# Shaping a minibinder for a cyanobacterial DUF4351 protein

A phenylalanine sits on one of the target's helices, the only aromatic ring in a patch of aliphatic and polar side chains. The target is a DUF4351 domain-containing protein from Cyanophyceae, possibly just one domain of it, and the binder is a 91-residue miniprotein.

Target sequence: MPYITSIERRAMARGELQGRLESARENVIEVLKTRFEVVPQSMVEVINELNDLSVLKTLHRQAITIASLSDFQGFISSIRSEPEQS

Starting binder: SDDDDGVIYPYDPEEAMAIRRMLERLEAIIEARSEALAASPEAGSPAGRREKRRLMRLLIRVLRLLLKLQAGRMSLERIRRKARRIARELQ

In silico complex, binder last:
Amino acid sequence: MPYITSIERRAMARGELQGRLESARENVIEVLKTRFEVVPQSMVEVINELNDLSVLKTLHRQAITIASLSDFQGFISSIRSEPEQS
Amino acid sequence: SDDDDGVIYPYDPEEAMAIRRMLERLEAIIEARSEALAASPEAGSPAGRREKRRLMRLLIRVLRLLLKLQAGRMSLERIRRKARRIARELQ
């Protein structure tokens, strides 16, 4: 492949990001399933909508250490909600 | 508006990246302090539990801003202003 256009390079970088996002989401979901057995589909859908690797990395740590699934739901709801003074 | 009116803000890429670096730095500071608190003899004390809750609330605010930045759902000026407030609360 002797050369790659600017558009092709951006498409490759975007594909790499998408793959990393998918892996990060899977990591969170797998920890939750391992610890709590039953994970609501609505929670899985919310995690799969997240598009930020730093946020997903933090959610992964929270999934490992959090006391209950209810607490995890509250955490993820808080980062997605915009309270009026936020 | 704070409520995501469906508005997507066109960002200057360099300015957006600088703001992302600032938010990631705040996240790292909060996490480092949370680790230091967890290792301290005061971790289980009432003051330690209060500080843990304070750090958690600040972390949530940083993560919320990261989501807004990634989605383009808040102006960079507003994100920077909110991040500066978090930085002051960490001092």

In the starting model, the binder's second helix lays M56, L59, I60, L63, L66 and L67 across that phenylalanine, F75, and the target's V55, T58 and I79. The first helix adds polar contacts alongside. All structures and outcomes here are computed predictions, not measurements. Each candidate makes a few changes to the baseline, the best binder so far.

1. Would D2→L, E31→S and L59→F strengthen the binder's grip? No, the predicted grip weakens. In the baseline, E31 forms a salt bridge with target R61, L59 rests against target T58, and loop residue D2 has no lasting contact. The candidate cannot be placed reliably, so a lost charge pair or an oversized ring is only a possible cause.

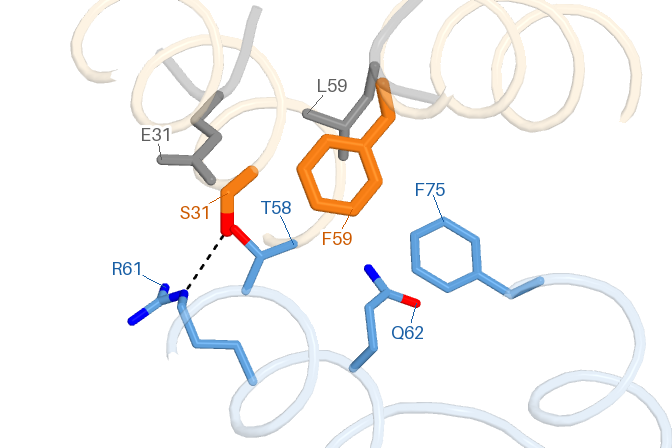
L59→F and E31→S near target T58, R61, Q62 and F75, with old side chains gray, new ones orange and target residues blue. These views use one predicted model apiece and draw its polar contacts as dashes; the text counts only contacts that most of the models share.

2. Does the binder hold on more tightly with P13→E, E27→L and A39→R? Yes, predicted binding is far tighter, and this becomes the baseline. Of these first-helix positions, only 27 meets the target, trading a hydrogen bond to T58 for a light touch on S54 and T58. Leucine may avoid the cost of partly burying a charge, though its contribution is not isolated.

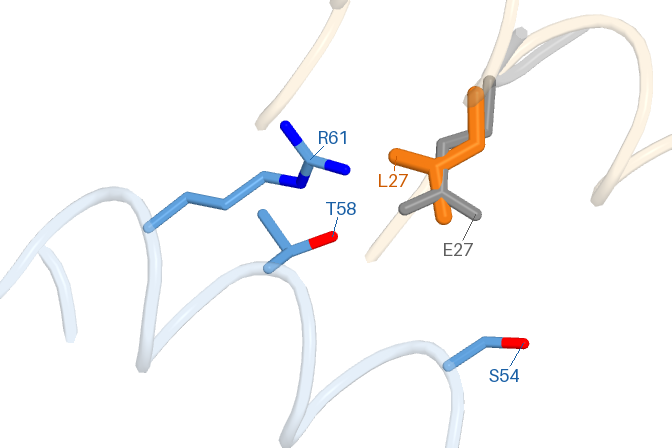
E27→L beside target S54, T58 and R61.

3. Would a candidate with L27→Y, R64→N and K82→N be preferred? No, the baseline is predicted to bind far better. There, binder R64 hydrogen-bonds to the backbone of target S78 and S81 and lies against I79 and E82, while binder L27 and K82 make glancing contacts. No dependable pose emerges, but asparagine may be too short to replace arginine.

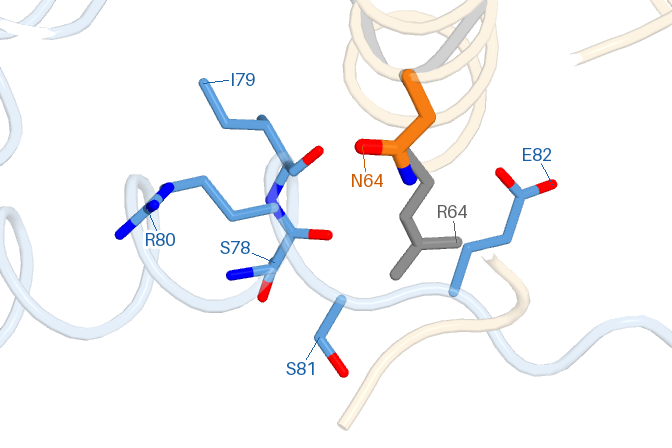
R64→N, overlaid on the baseline's pose, with target S78, I79, R80, S81 and E82.

4. Is the binder worse after E24→Y, M56→S and K82→R? Yes, far worse in the model. Position 24 swaps its hydrogen bond from target S54 to D52, and third-helix R82 gains a salt bridge with target E82. Serine, however, loses methionine's contact with target F75, and binder Q70 leaves D52. New polar contacts may be poor compensation for uncovering a hydrophobic ring.

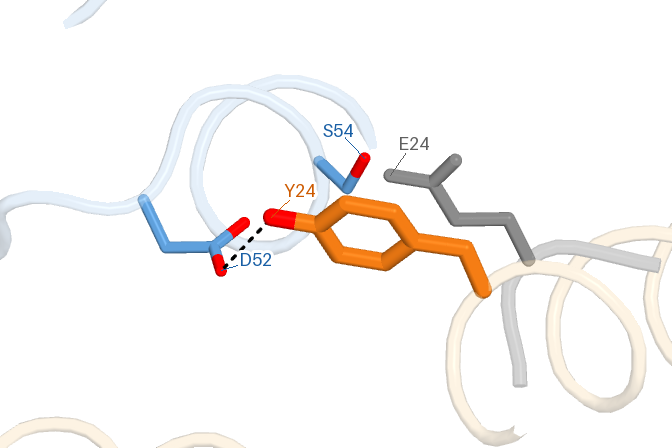
E24→Y next to target D52 and S54.

5. Do E31→N, I60→S and R64→I strengthen binding? No, computed binding gets weaker. Position 31 gives up its bonds to target T58 and R61. Serine 60 hydrogen-bonds to target S78 but no longer covers F75 or I79, and isoleucine 64 meets target I79 and P83 without arginine's backbone bonds. Any of these losses could matter.

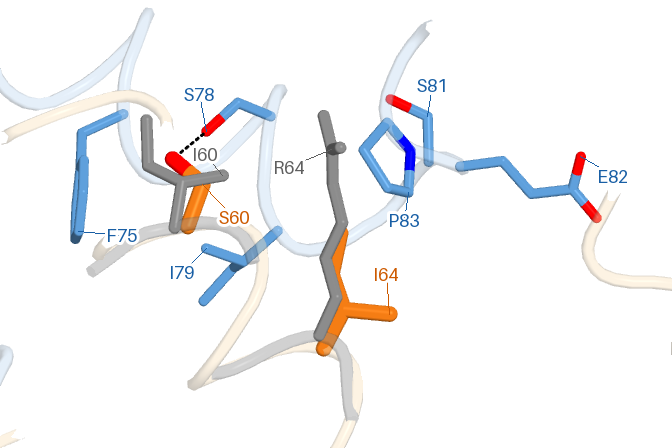
R64→I and I60→S with target F75, S78, I79, S81, E82 and P83.

6. Would D3→G, L59→H and R85→Q improve the grip? No, it is predicted to weaken sharply. Glycine removes a negative charge near target E82, and position 85 stays out of contact. Histidine 59 keeps target T58 but loses F75, while binder L66 slips off target V55. A polar ring probably suits this spot less well than leucine.

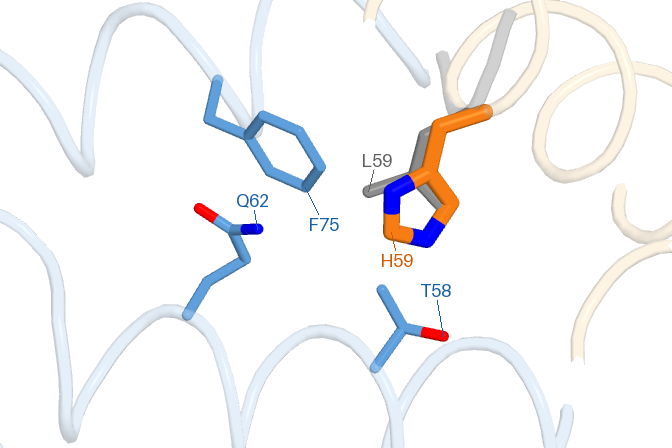
L59→H among target T58, Q62 and F75.

7. Does a candidate carrying E24→A, M74→Q and K82→M bind more tightly? No, modelled binding is far weaker. Alanine cannot keep the hydrogen bond to target S54, position 82 loses its faint contact, and loop position 74 has none. Binder L67 and Q70 find new partners, but L59 parts from target F75, suggesting that changes at the edge can unsettle the centre.

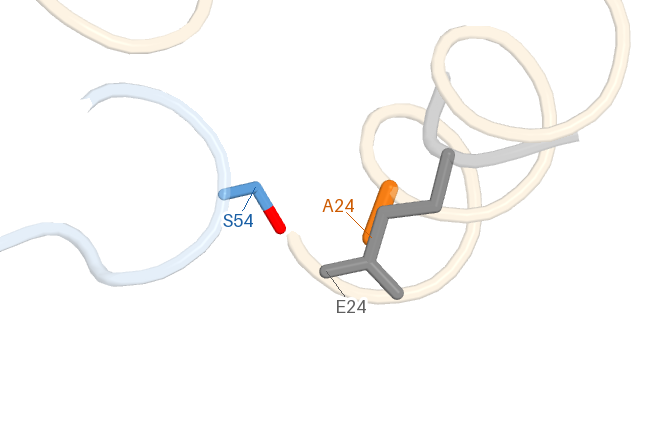
E24→A beside target S54.

8. Would I8→Q, L59→M and L67→I make a better partner for the target? No, the prediction favors the baseline. Methionine 59 still meets target T58 and F75, isoleucine 67 still meets target V55 and I79, and position 8 remains off the interface. The contacts do not explain the decline.

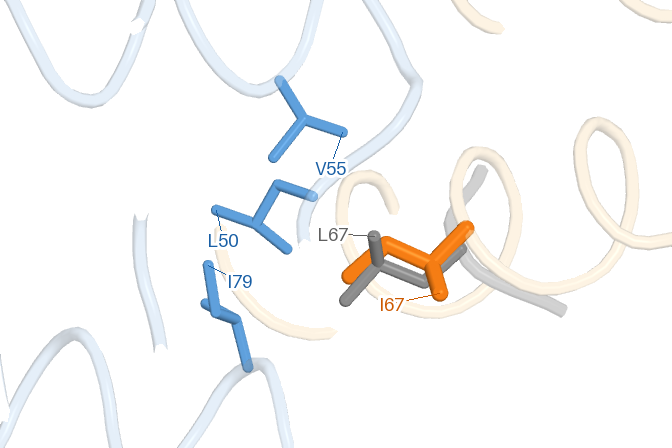
L67→I with target L50, V55 and I79.

9. Is binding worse after L59→I and R78→E? Yes, it is predicted to be worse. Isoleucine only grazes target T58 and F75, where leucine sits snugly, although binder M56 picks up target Q62. Branching nearer the backbone may spoil the fit. Binder position 78 makes no stable contact, but its charge reversal could also contribute.

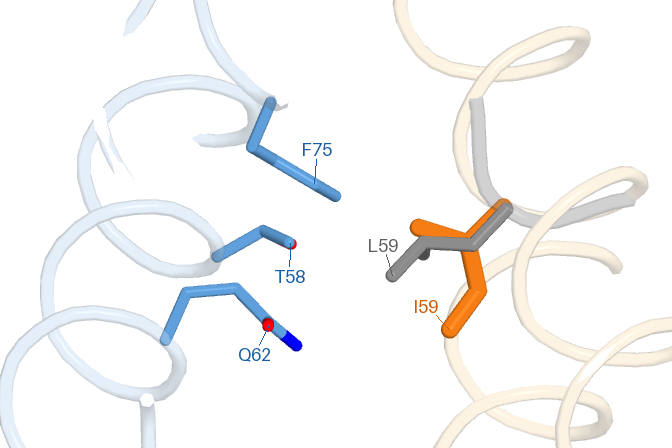
L59→I near target T58, Q62 and F75.

10. Do I60→W and L63→K strengthen binding? No, predicted binding gets much weaker. In the baseline, both residues press on target F75 and I79, with L63 also reaching V55 and T58. The candidate finds no convincing placement, plausibly because it pushes a bulky ring and a charge into the hydrophobic centre.

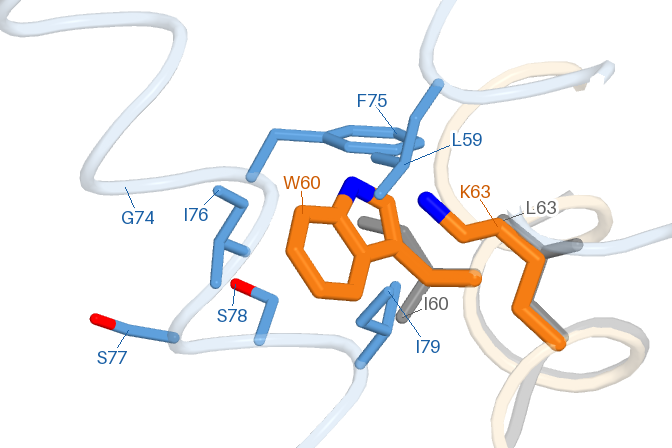
I60→W and L63→K, overlaid on the baseline's pose, with target L59 and G74 through I79.

11. Would P10→D and A28→R tighten the grip? Yes, the predicted grip strengthens, and both changes join the baseline. Neither loop position 10 nor first-helix position 28 holds a contact with the target, before or after. The interface offers no explanation, though an effect on the binder's fold or charge distribution is possible.

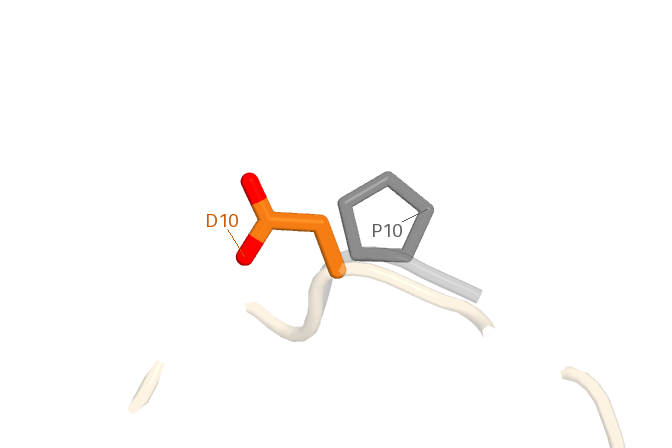
P10→D, with no target residue close enough to draw.

12. Is binding tighter with M17→R, G72→N and R80→E? Yes, computed binding is tighter, and this candidate becomes the baseline. The changes lie in the binder's first helix, a loop and the third helix, all without steady target contacts. Any benefit is presumably indirect and cannot be assigned to one of them.

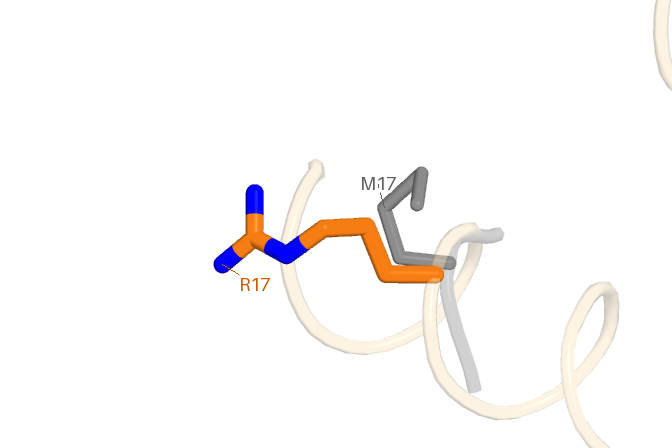
M17→R, with no target residue near enough to show.

13. Would a candidate with E24→K, L59→K and L67→F be preferred? No, the baseline is expected to bind far better. Its E24 hydrogen-bonds to target S54, and the two leucines cover target T58, F75, V55 and I79. Without a trustworthy new pose, a buried lysine and a crowded phenylalanine remain only suspects.

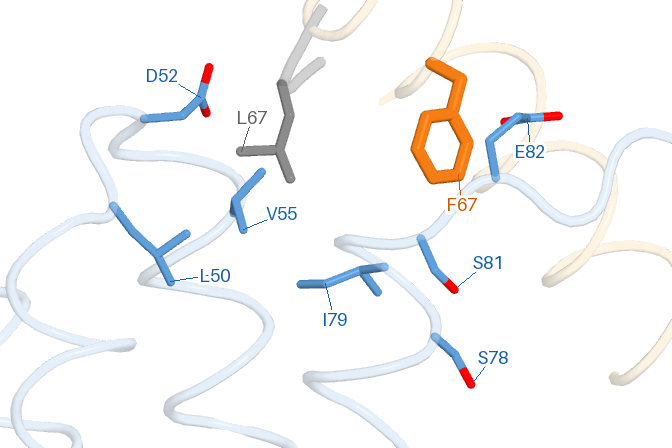
L67→F, overlaid on the baseline's pose, with target residues including L50, V55 and I79.

14. Does the binder fare worse after L59→T, R64→M and L67→I? Yes, it binds worse in the model. Threonine merely brushes target T58 and F75, while isoleucine keeps leucine's partners. Methionine's side chain has no hydrogen-bond donor, and the links to the target backbone at S78 and S81 disappear. Looser packing and lost bonds may both count.

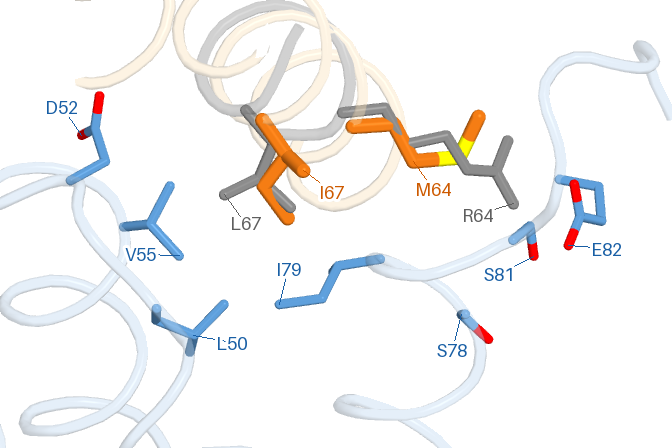
R64→M and L67→I with target residues including V55, S78, I79 and S81.

15. Do M56→I and L67→Q strengthen binding? No, predicted binding falls steeply. Isoleucine 56 stays on target F75, but glutamine 67 leaves target V55 and I79 to touch L50 and hydrogen-bond to the backbone of N51. Losing that hydrophobic cover is the likelier cause, though the changes are not tested separately.

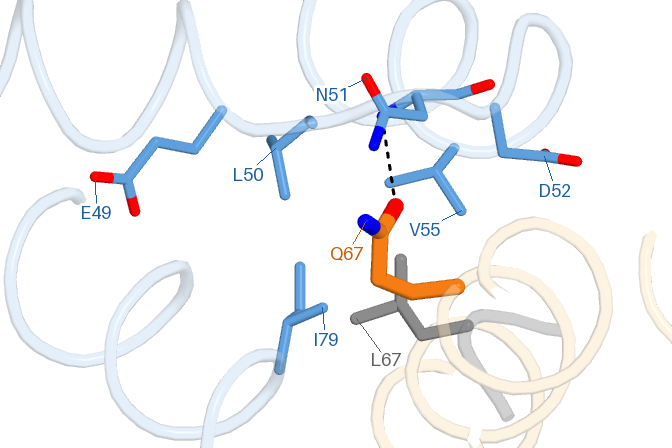
L67→Q amid target E49, L50, N51, D52, V55 and I79.

16. Would R20→Q, L59→R and R64→E give a firmer grip? No, the computed grip is far weaker, and the binder's position becomes uncertain. The changes remove the arginine paired with target D52, put a charge where leucine meets target F75, and replace the donor to the target's backbone with an acid. Each could be costly.

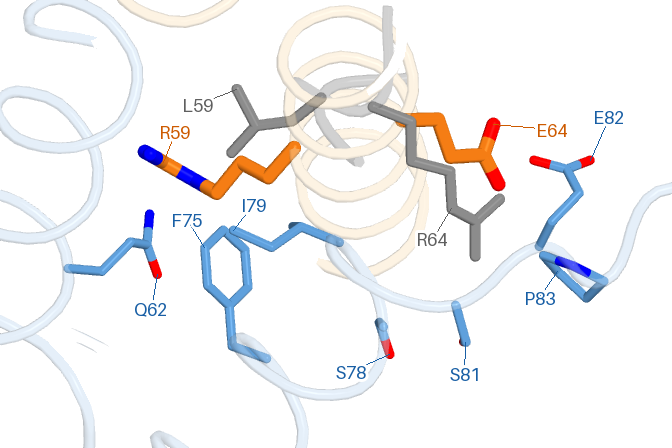
R64→E and L59→R, overlaid on the baseline's pose, with target residues including Q62, F75, S78 and S81.

17. Does the binder hold more tightly with I19→V, S34→M and R49→E? No, predicted binding is essentially unchanged, so the baseline stays. Methionine 34, on the first helix, just reaches target Q62, and the other two positions remain out of contact. So light a touch apparently adds little.

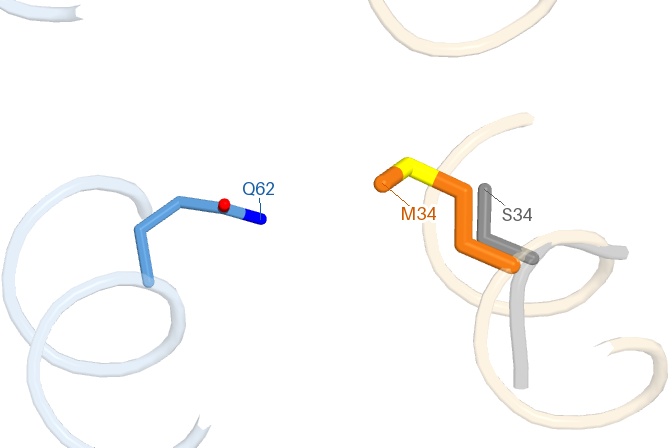
S34→M beside target Q62.

18. Would R64→I, L66→N and Q70→Y engage the target better? No, the prediction strongly favors the baseline. There, R64 bonds to the target backbone, L66 covers target V55, and Q70 leans on target N51 and D52. The candidate has no reliable pose, perhaps because this end of the second helix loses several supports at once.

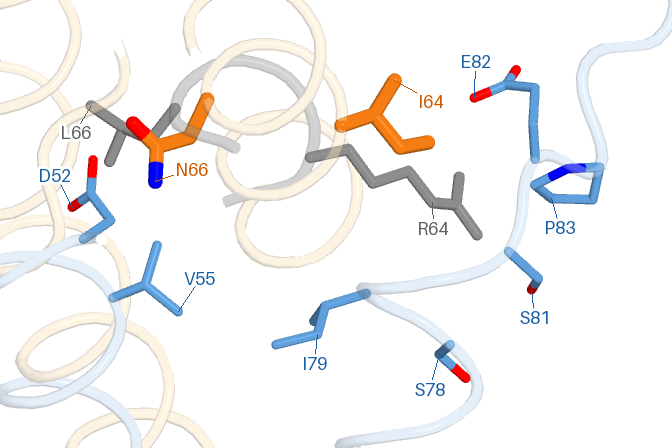
R64→I and L66→N, overlaid on the baseline's pose, with target residues including V55, S78, I79 and S81.

19. Is the binder worse after R64→E and R78→A? Yes, it is predicted to be far worse, with no well-defined complex. Binder R78 only skims target E84 in the baseline, so suspicion falls mainly on position 64. Glutamate cannot donate arginine's hydrogen bonds, and it may be repelled by target E82.

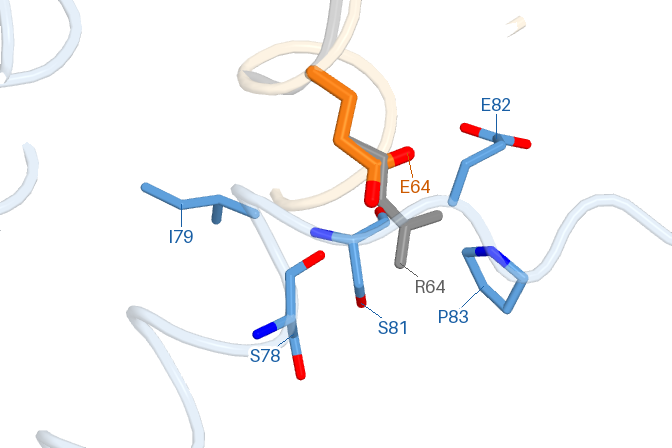
R64→E, overlaid on the baseline's pose, with target S78, I79, S81, E82 and P83.

The best design is candidate 12, which has a confidently modelled interface and is predicted to bind far better than the start. It carries P10→D, P13→E, M17→R, E27→L, A28→R, A39→R, G72→N and R80→E.

Final binder: SDDDDGVIYDYDEEEARAIRRMLERLLRIIEARSEALARSPEAGSPAGRREKRRLMRLLIRVLRLLLKLQANRMSLERIERKARRIARELQ

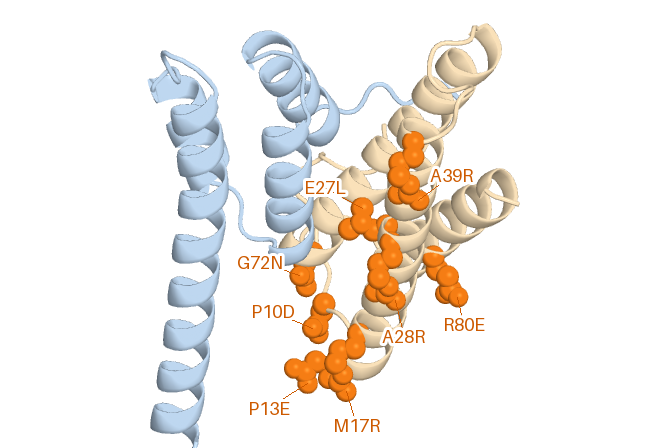
The final complex, with the target pale blue, the binder pale orange and side chains that differ from the start as orange spheres.

What does this target want? The predictions favor a hydrophobic stripe on the binder's second helix: M56, L59 and I60 around target F75, L63 in the middle, L66 on target V55, and L67 on V55 and I79. Shape seems to matter too, since every candidate replacing L59 or L67 loses ground, even with similar side chains. Position 64 favors arginine, which can lie along target I79 while donating hydrogen bonds to the backbone of S78 and S81.

Around that stripe, the favored design keeps polar partners: binder R20 with target D52, E24 with S54, E31 with T58 and R61, Q70 with N51 and D52, and K82 with E84. Its gains come from groups of changes at or beyond the rim, including leucine in place of glutamate at position 27.

Because changes always arrive together, these preferences are inferences. Taken as a whole, the predictions argue against polar, charged or bulky aromatic residues in the stripe, and against giving up the hydrogen bonds made by binder E24, E31 and R64.